Sequence variants of a minibinder against a GINS subunit domain-containing protein

The target is a GINS subunit domain-containing protein from Nitrososphaerota.

Target sequence: MSAEEFRSQLRMLEVEFENSLEEILLLKDIQRISLPSGVLEDLRAGASLRIYRWAARKLVEKSLAKPAEDFLDLKTVLQLKWKERNDPGELQPLPAYFYLRARRELSKGDSEILQHLRDVYSLRLSKIMSFAAKRTPASLIENLTPEEEILYENLLGIVNAWYEFIGGGGEK

Starting binder sequence: SEAARRRRWARRLRAFIKMEEDVIAEIKTILQGLKEGGKATEFFTEIYEDVIAKLEKIKKESRADLKAVLS

The predicted pose of the binder on its target:
């Protein structure tokens, strides 16, 4: 698989993520909002909505809404790090779209959370690389995120090509 | 095989383009209904038109990728 195909697969996943629904809480009264489910009128501050993530982002940028839940706080990232470190042979479950959601947190700049997040990334990448070196079938690896599934398929393809070369596959 | 890999990639691109087309069509229908009813606000019109433009650009790129895979 080429580097361009890999980047294209990640871009496609990002578009799919942006077109998924996110729950938000309104911070202000909104007279009218148009949603895929229809037009809602006379919304009050505190109302909960599920809308496309790209639309949610625009409302948050304008201070009209906030996410219904915080994605990561210090306690959560430390728990993720501890779980990942405590079981060196297996990937631990992560929240849906973890990397795409975490990428937004990187721009917010809480340096302590970011350091522990980078540790989680490094621990998981090390495990994924170890699975690829062993050519473990992806179906046997639990808890890969969608982003990591794309990464793994590429890594496995490279490792398989290497074994084909050293095993004489390149001569055929 | 390389041919099998190219066919799988083409199928993924076609499915992705279909999803983009469906989302674009849905947003255009919503926006058209609002304009006909005189209920379109500048804020939501701008958001929906911006998303349509971005999805159209990505769709154009995906179609170029598909054409290259099939060549």

All structures and effects on binding described here are computational estimates, not measurements.

For F to M at position 16, in the binder's first helix, modelling indicates severely impaired binding. F16 rests against target M12 and V15, whereas the methionine variant cannot be placed reliably on the target. This hydrophobic patch may need a rigid ring that a flexible chain cannot replace. The starting design remains the parent sequence.

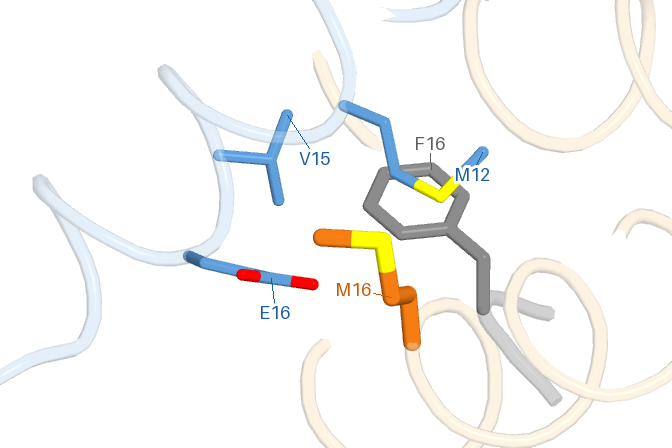
F to M at position 16, with the old side chain gray, the new one orange, and target M12, V15 and E16 blue. These views use one predicted model apiece and draw its polar contacts as dashes; a bond that most other predictions lack is treated as absent in the text.

After V to F at position 51, in the second helix, predicted binding improves. Valine touches only target W54, while phenylalanine also reaches target E18, plausibly filling spare room. Elsewhere, binder E46 gains salt bridges to target K58 and K62, binder I47 meets target A55, and binder K39 leaves target R32. The mutation is carried forward.

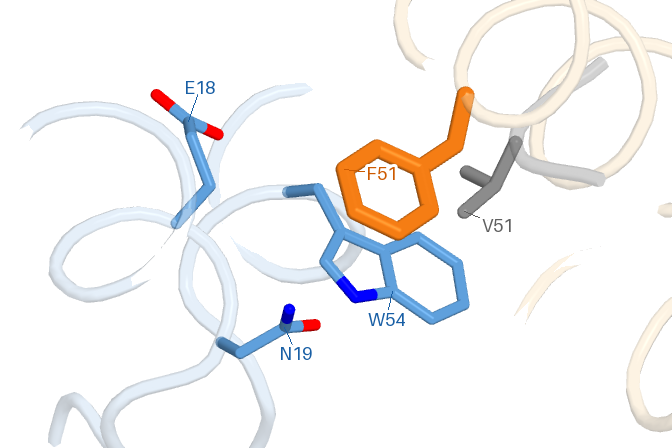
V to F at position 51, with target E18, N19 and W54.

Of the parent sequence and the candidate with F to Y at position 44, in the second helix, neither is predicted to bind better. Tyrosine preserves the contact with target I33 and adds hydrogen bonds to the backbone of target R32 and I33. These may only repay the cost of taking the hydroxyl out of water. Binder D50 loses its salt bridge to target R57. F44 stays.

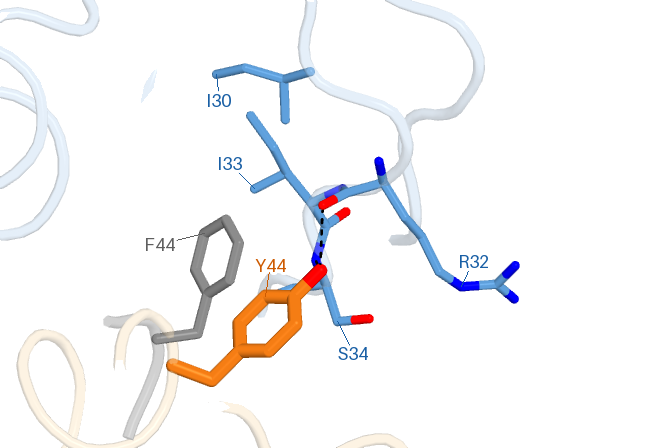
F to Y at position 44, with target I30, R32, I33 and S34.

The binder bearing K to R at position 54, in the second helix, is predicted to perform like the parent sequence. Lysine pairs with target E14 and E18, arginine only with E18, and both lie near the positive target R57. Binder F51 also loses contact with target E18. Conserving the charge may be sufficient here, and K54 is retained.

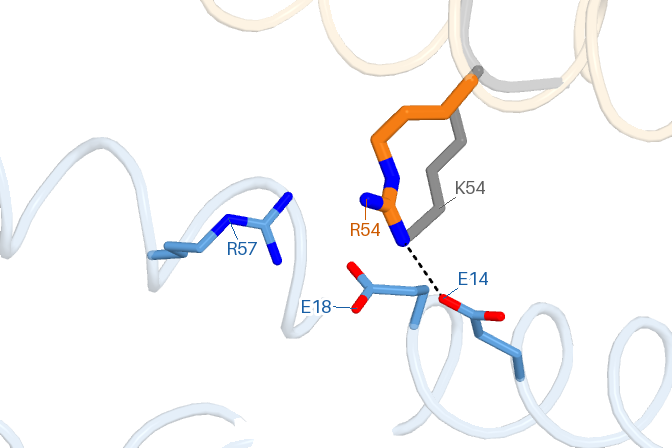
K to R at position 54, with target E14, E18 and R57.

For D to P at position 50, in the second helix, modelling indicates essentially unaltered binding. Proline still touches target K58 but cannot form aspartate's salt bridge to target R57. Binder L34, F43 and E46 lose interactions with target S34, K62 and K58, respectively. The contacts do not explain this tolerance, especially as proline tends to disrupt helices. D50 stays.

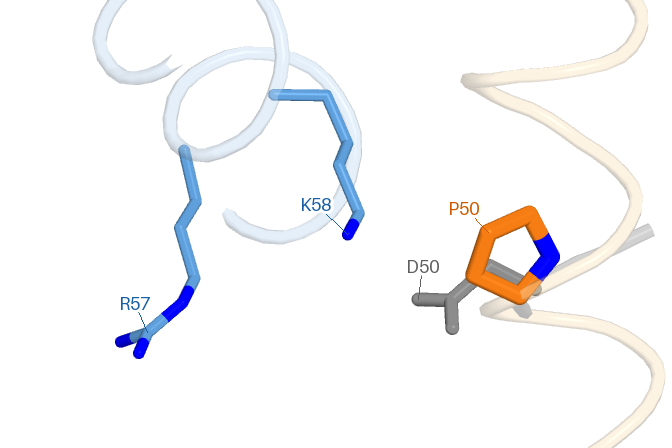
D to P at position 50, with target R57 and K58.

After F to W at position 44, computed binding remains comparable. The larger ring keeps target I33 and extends to target L59, but the salt bridges from binder E46 and D50 to target K58, K62 and R57 disappear. The gain and losses may offset each other, and the mutation is not adopted.

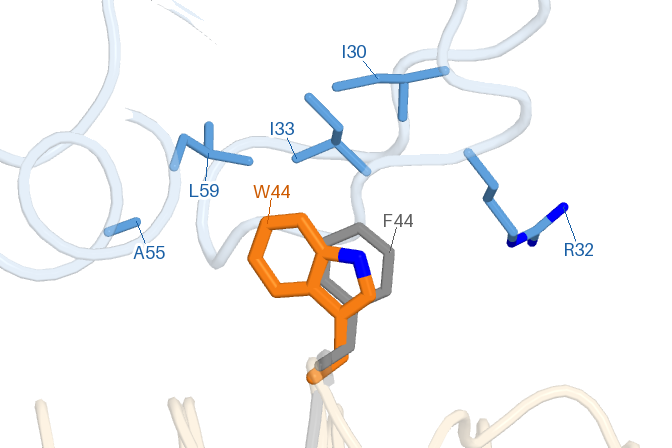
F to W at position 44, with target I30, R32, I33, A55 and L59.

Of the parent sequence and the candidate with F to I at position 43, in the second helix, the better predicted binder is the candidate. Phenylalanine touches target L59, K62 and L64, and isoleucine only L64. However, binder F44 now reaches target I30 and binder I47 reaches target L59, although binder D50 loses its bridge to target R57. The smaller side chain may let its neighbours settle against the hydrophobic surface. I43 is carried forward.

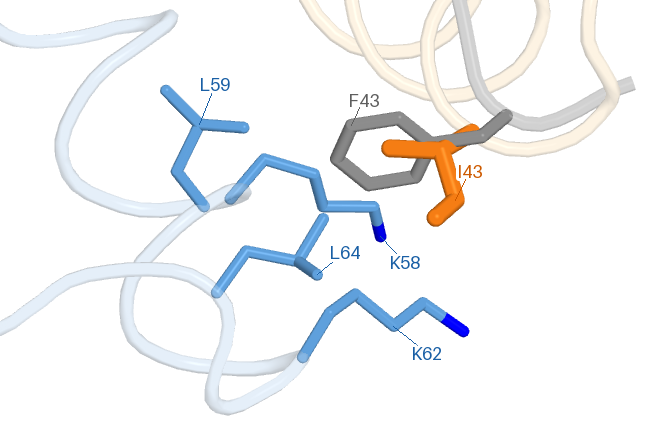
F to I at position 43, with target K58, L59, K62 and L64.

The binder bearing three second-helix mutations, F to L at position 44, Y to H at position 48 and E to L at position 61, is predicted to outperform the parent sequence. L44 keeps target I33 but loses target I30. H48 preserves tyrosine's hydrogen bond to the target S34 backbone without touching target W54. L61 lies against target R11 without glutamate's salt bridge. Binder I43, F51 and K54 gain contacts with target K58, N19 and E18, respectively, suggesting a better overall fit. This comparison cannot assign credit to one mutation, and all three are carried forward.

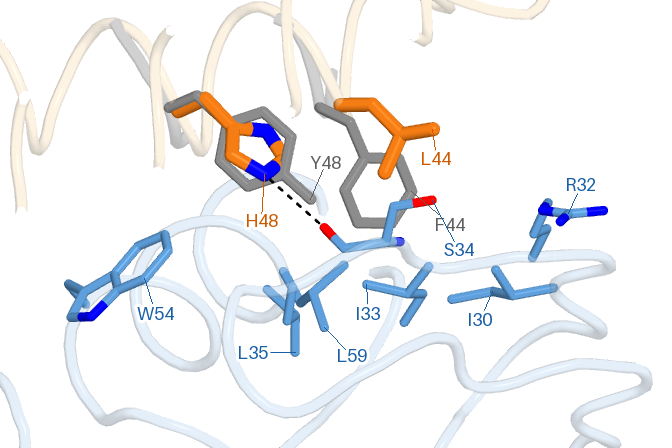
F to L at position 44 and Y to H at position 48, with target I30, I33, S34 and W54.

For L to N at position 61, modelling indicates impaired binding. Both side chains touch target R11, so the contacts alone do not explain the difference. Leucine may better suit the nonpolar stem of the arginine, and it also favors a helix more than asparagine does. L61 stays.

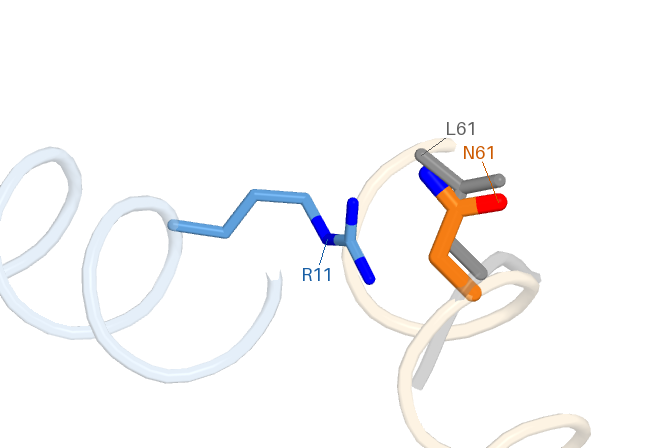
L to N at position 61, with target R11.

After H to N at position 48, predicted binding deteriorates sharply. The hydrogen bond to the target S34 backbone survives, but binder I27 shifts from target W54 to P36, and binder L34 and I43 separate from target S34 and K58, respectively. Making the same bond with a shorter side chain may displace the helices. H48 is retained.

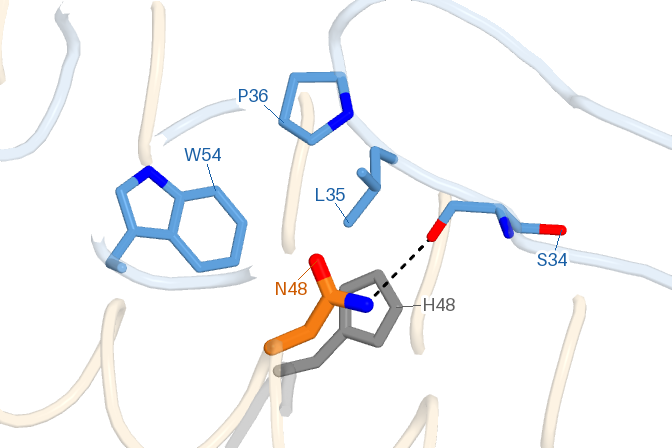
H to N at position 48, with target S34, L35, P36 and W54.

Of the parent sequence and the candidate with F to L at position 16, the better predicted binder is by far the parent sequence. Without the ring that covers target M12 and V15, no dependable binding arrangement emerges. As leucine and methionine both fare poorly, hydrophobicity alone seems insufficient, and the size or flat shape of phenylalanine probably matters. F16 stays.

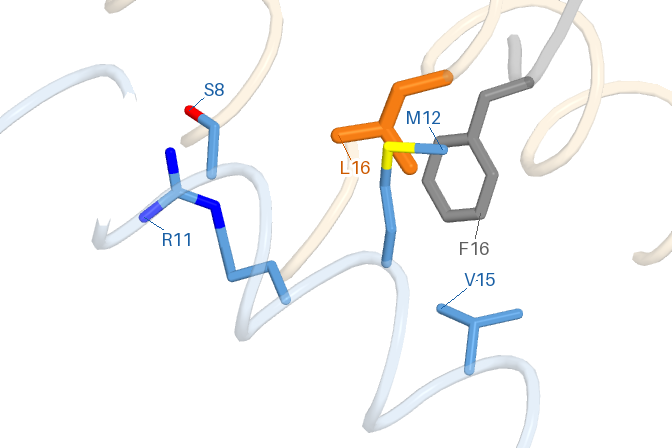
F to L at position 16, with target S8, R11, M12 and V15.

The binder bearing L to F at position 13, in the first helix, is predicted to underperform the parent sequence by a wide margin. L13 touches target M12, while the variant's position on the target is uncertain. A ring here may crowd a patch that binder W9 and F16 already occupy. L13 is retained.

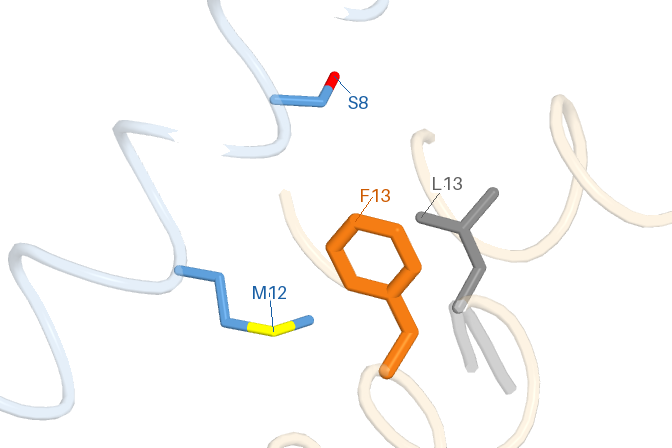
L to F at position 13, with target S8 and M12.

For V to Q at position 23, in the first helix, modelling indicates improved binding. In the parent sequence, valine makes no persistent contact with the target. The longer glutamine forms a hydrogen bond with target N19, a pairing of amides that may explain the gain. Binder E20 and I43 also pick up target V15 and L59, respectively, while binder I30 loses target S34 and L35. Q23 is carried forward.

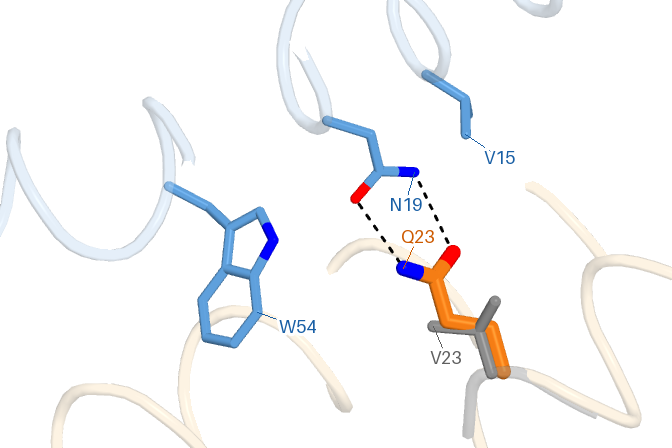
V to Q at position 23, with target V15, N19 and W54.

After L to E at position 61, a return to the starting residue, computed binding deteriorates. Glutamate keeps the contact with target R11 and restores the salt bridge. Binder I30 regains target S34 and L35, but binder I27 loses target W54. Together with the asparagine result, this suggests that a nonpolar side chain serves better here than a polar one, even one of complementary charge. L61 stays.

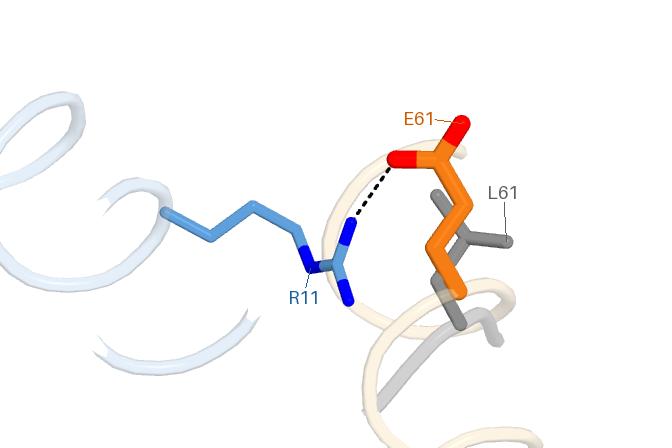
L to E at position 61, with target R11.

Of the parent sequence and the candidate with K to H at position 39, in the loop between the helices, neither is predicted to bind better. Lysine lies against target R32 despite their like charges, whereas histidine only grazes it. Binder I43 loses target L59, and binder D65 moves away from the similarly negative target E4. Reduced repulsion may balance the lost contact, and K39 is retained.

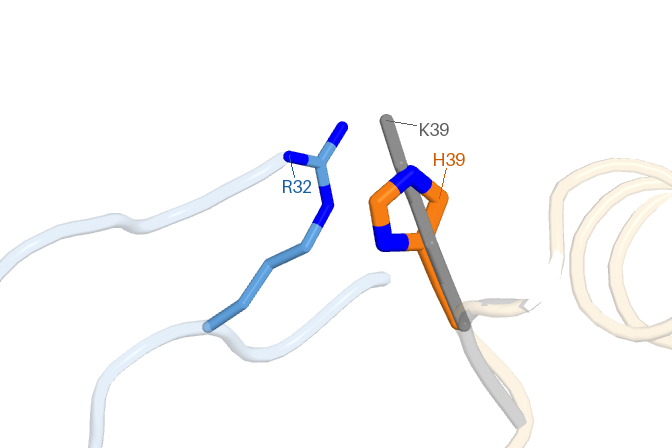
K to H at position 39, with target R32.

The best design overall carries Q23, I43, L44, H48, F51 and L61. It is predicted to bind far better than the starting design, and its interface is modelled with confidence.

Final binder sequence: SEAARRRRWARRLRAFIKMEEDQIAEIKTILQGLKEGGKATEILTEIHEDFIAKLEKIKKLSRADLKAVLS

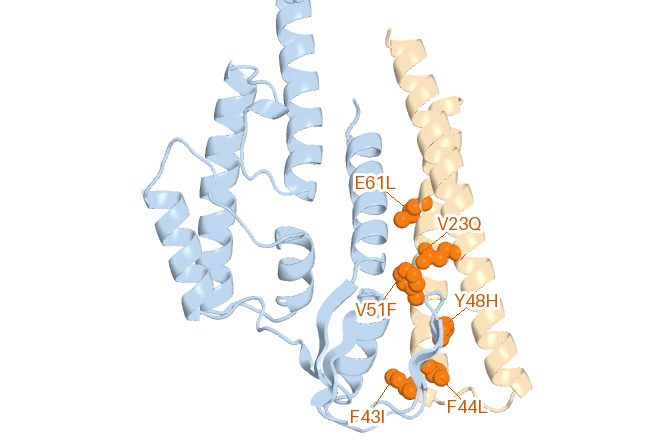
The final complex, with the target pale blue, the binder pale orange and the side chains that differ from the start as orange spheres.

The predictions favor a binder that covers two largely hydrophobic regions of this target. Around target M12 and V15, binder W9, L13, F16, L55 and I58 supply the nonpolar surface, with phenylalanine preferred at position 16 and leucine at 13. Around target I33, W54, L59 and L64, binder I27, I43, L44, I47 and F51 do the same. Size preferences are local, as a ring outperforms valine at position 51 while isoleucine outperforms a ring at 43.

The favored polar residues appear to need sufficient reach, with binder Q23 extending to target N19 and binder H48 to the target S34 backbone. Leucine is preferred at position 61, beside target R11. Binder R5, E46, D50, K54 and D65 provide salt bridges, although the mutations tried at 50 and 54 make little difference, as do histidine at 39 and larger rings at 44. The predictions argue against methionine or leucine at 16, phenylalanine at 13, asparagine at 48, and asparagine or glutamate at 61, and against assuming that an extra hydrogen bond or salt bridge will help.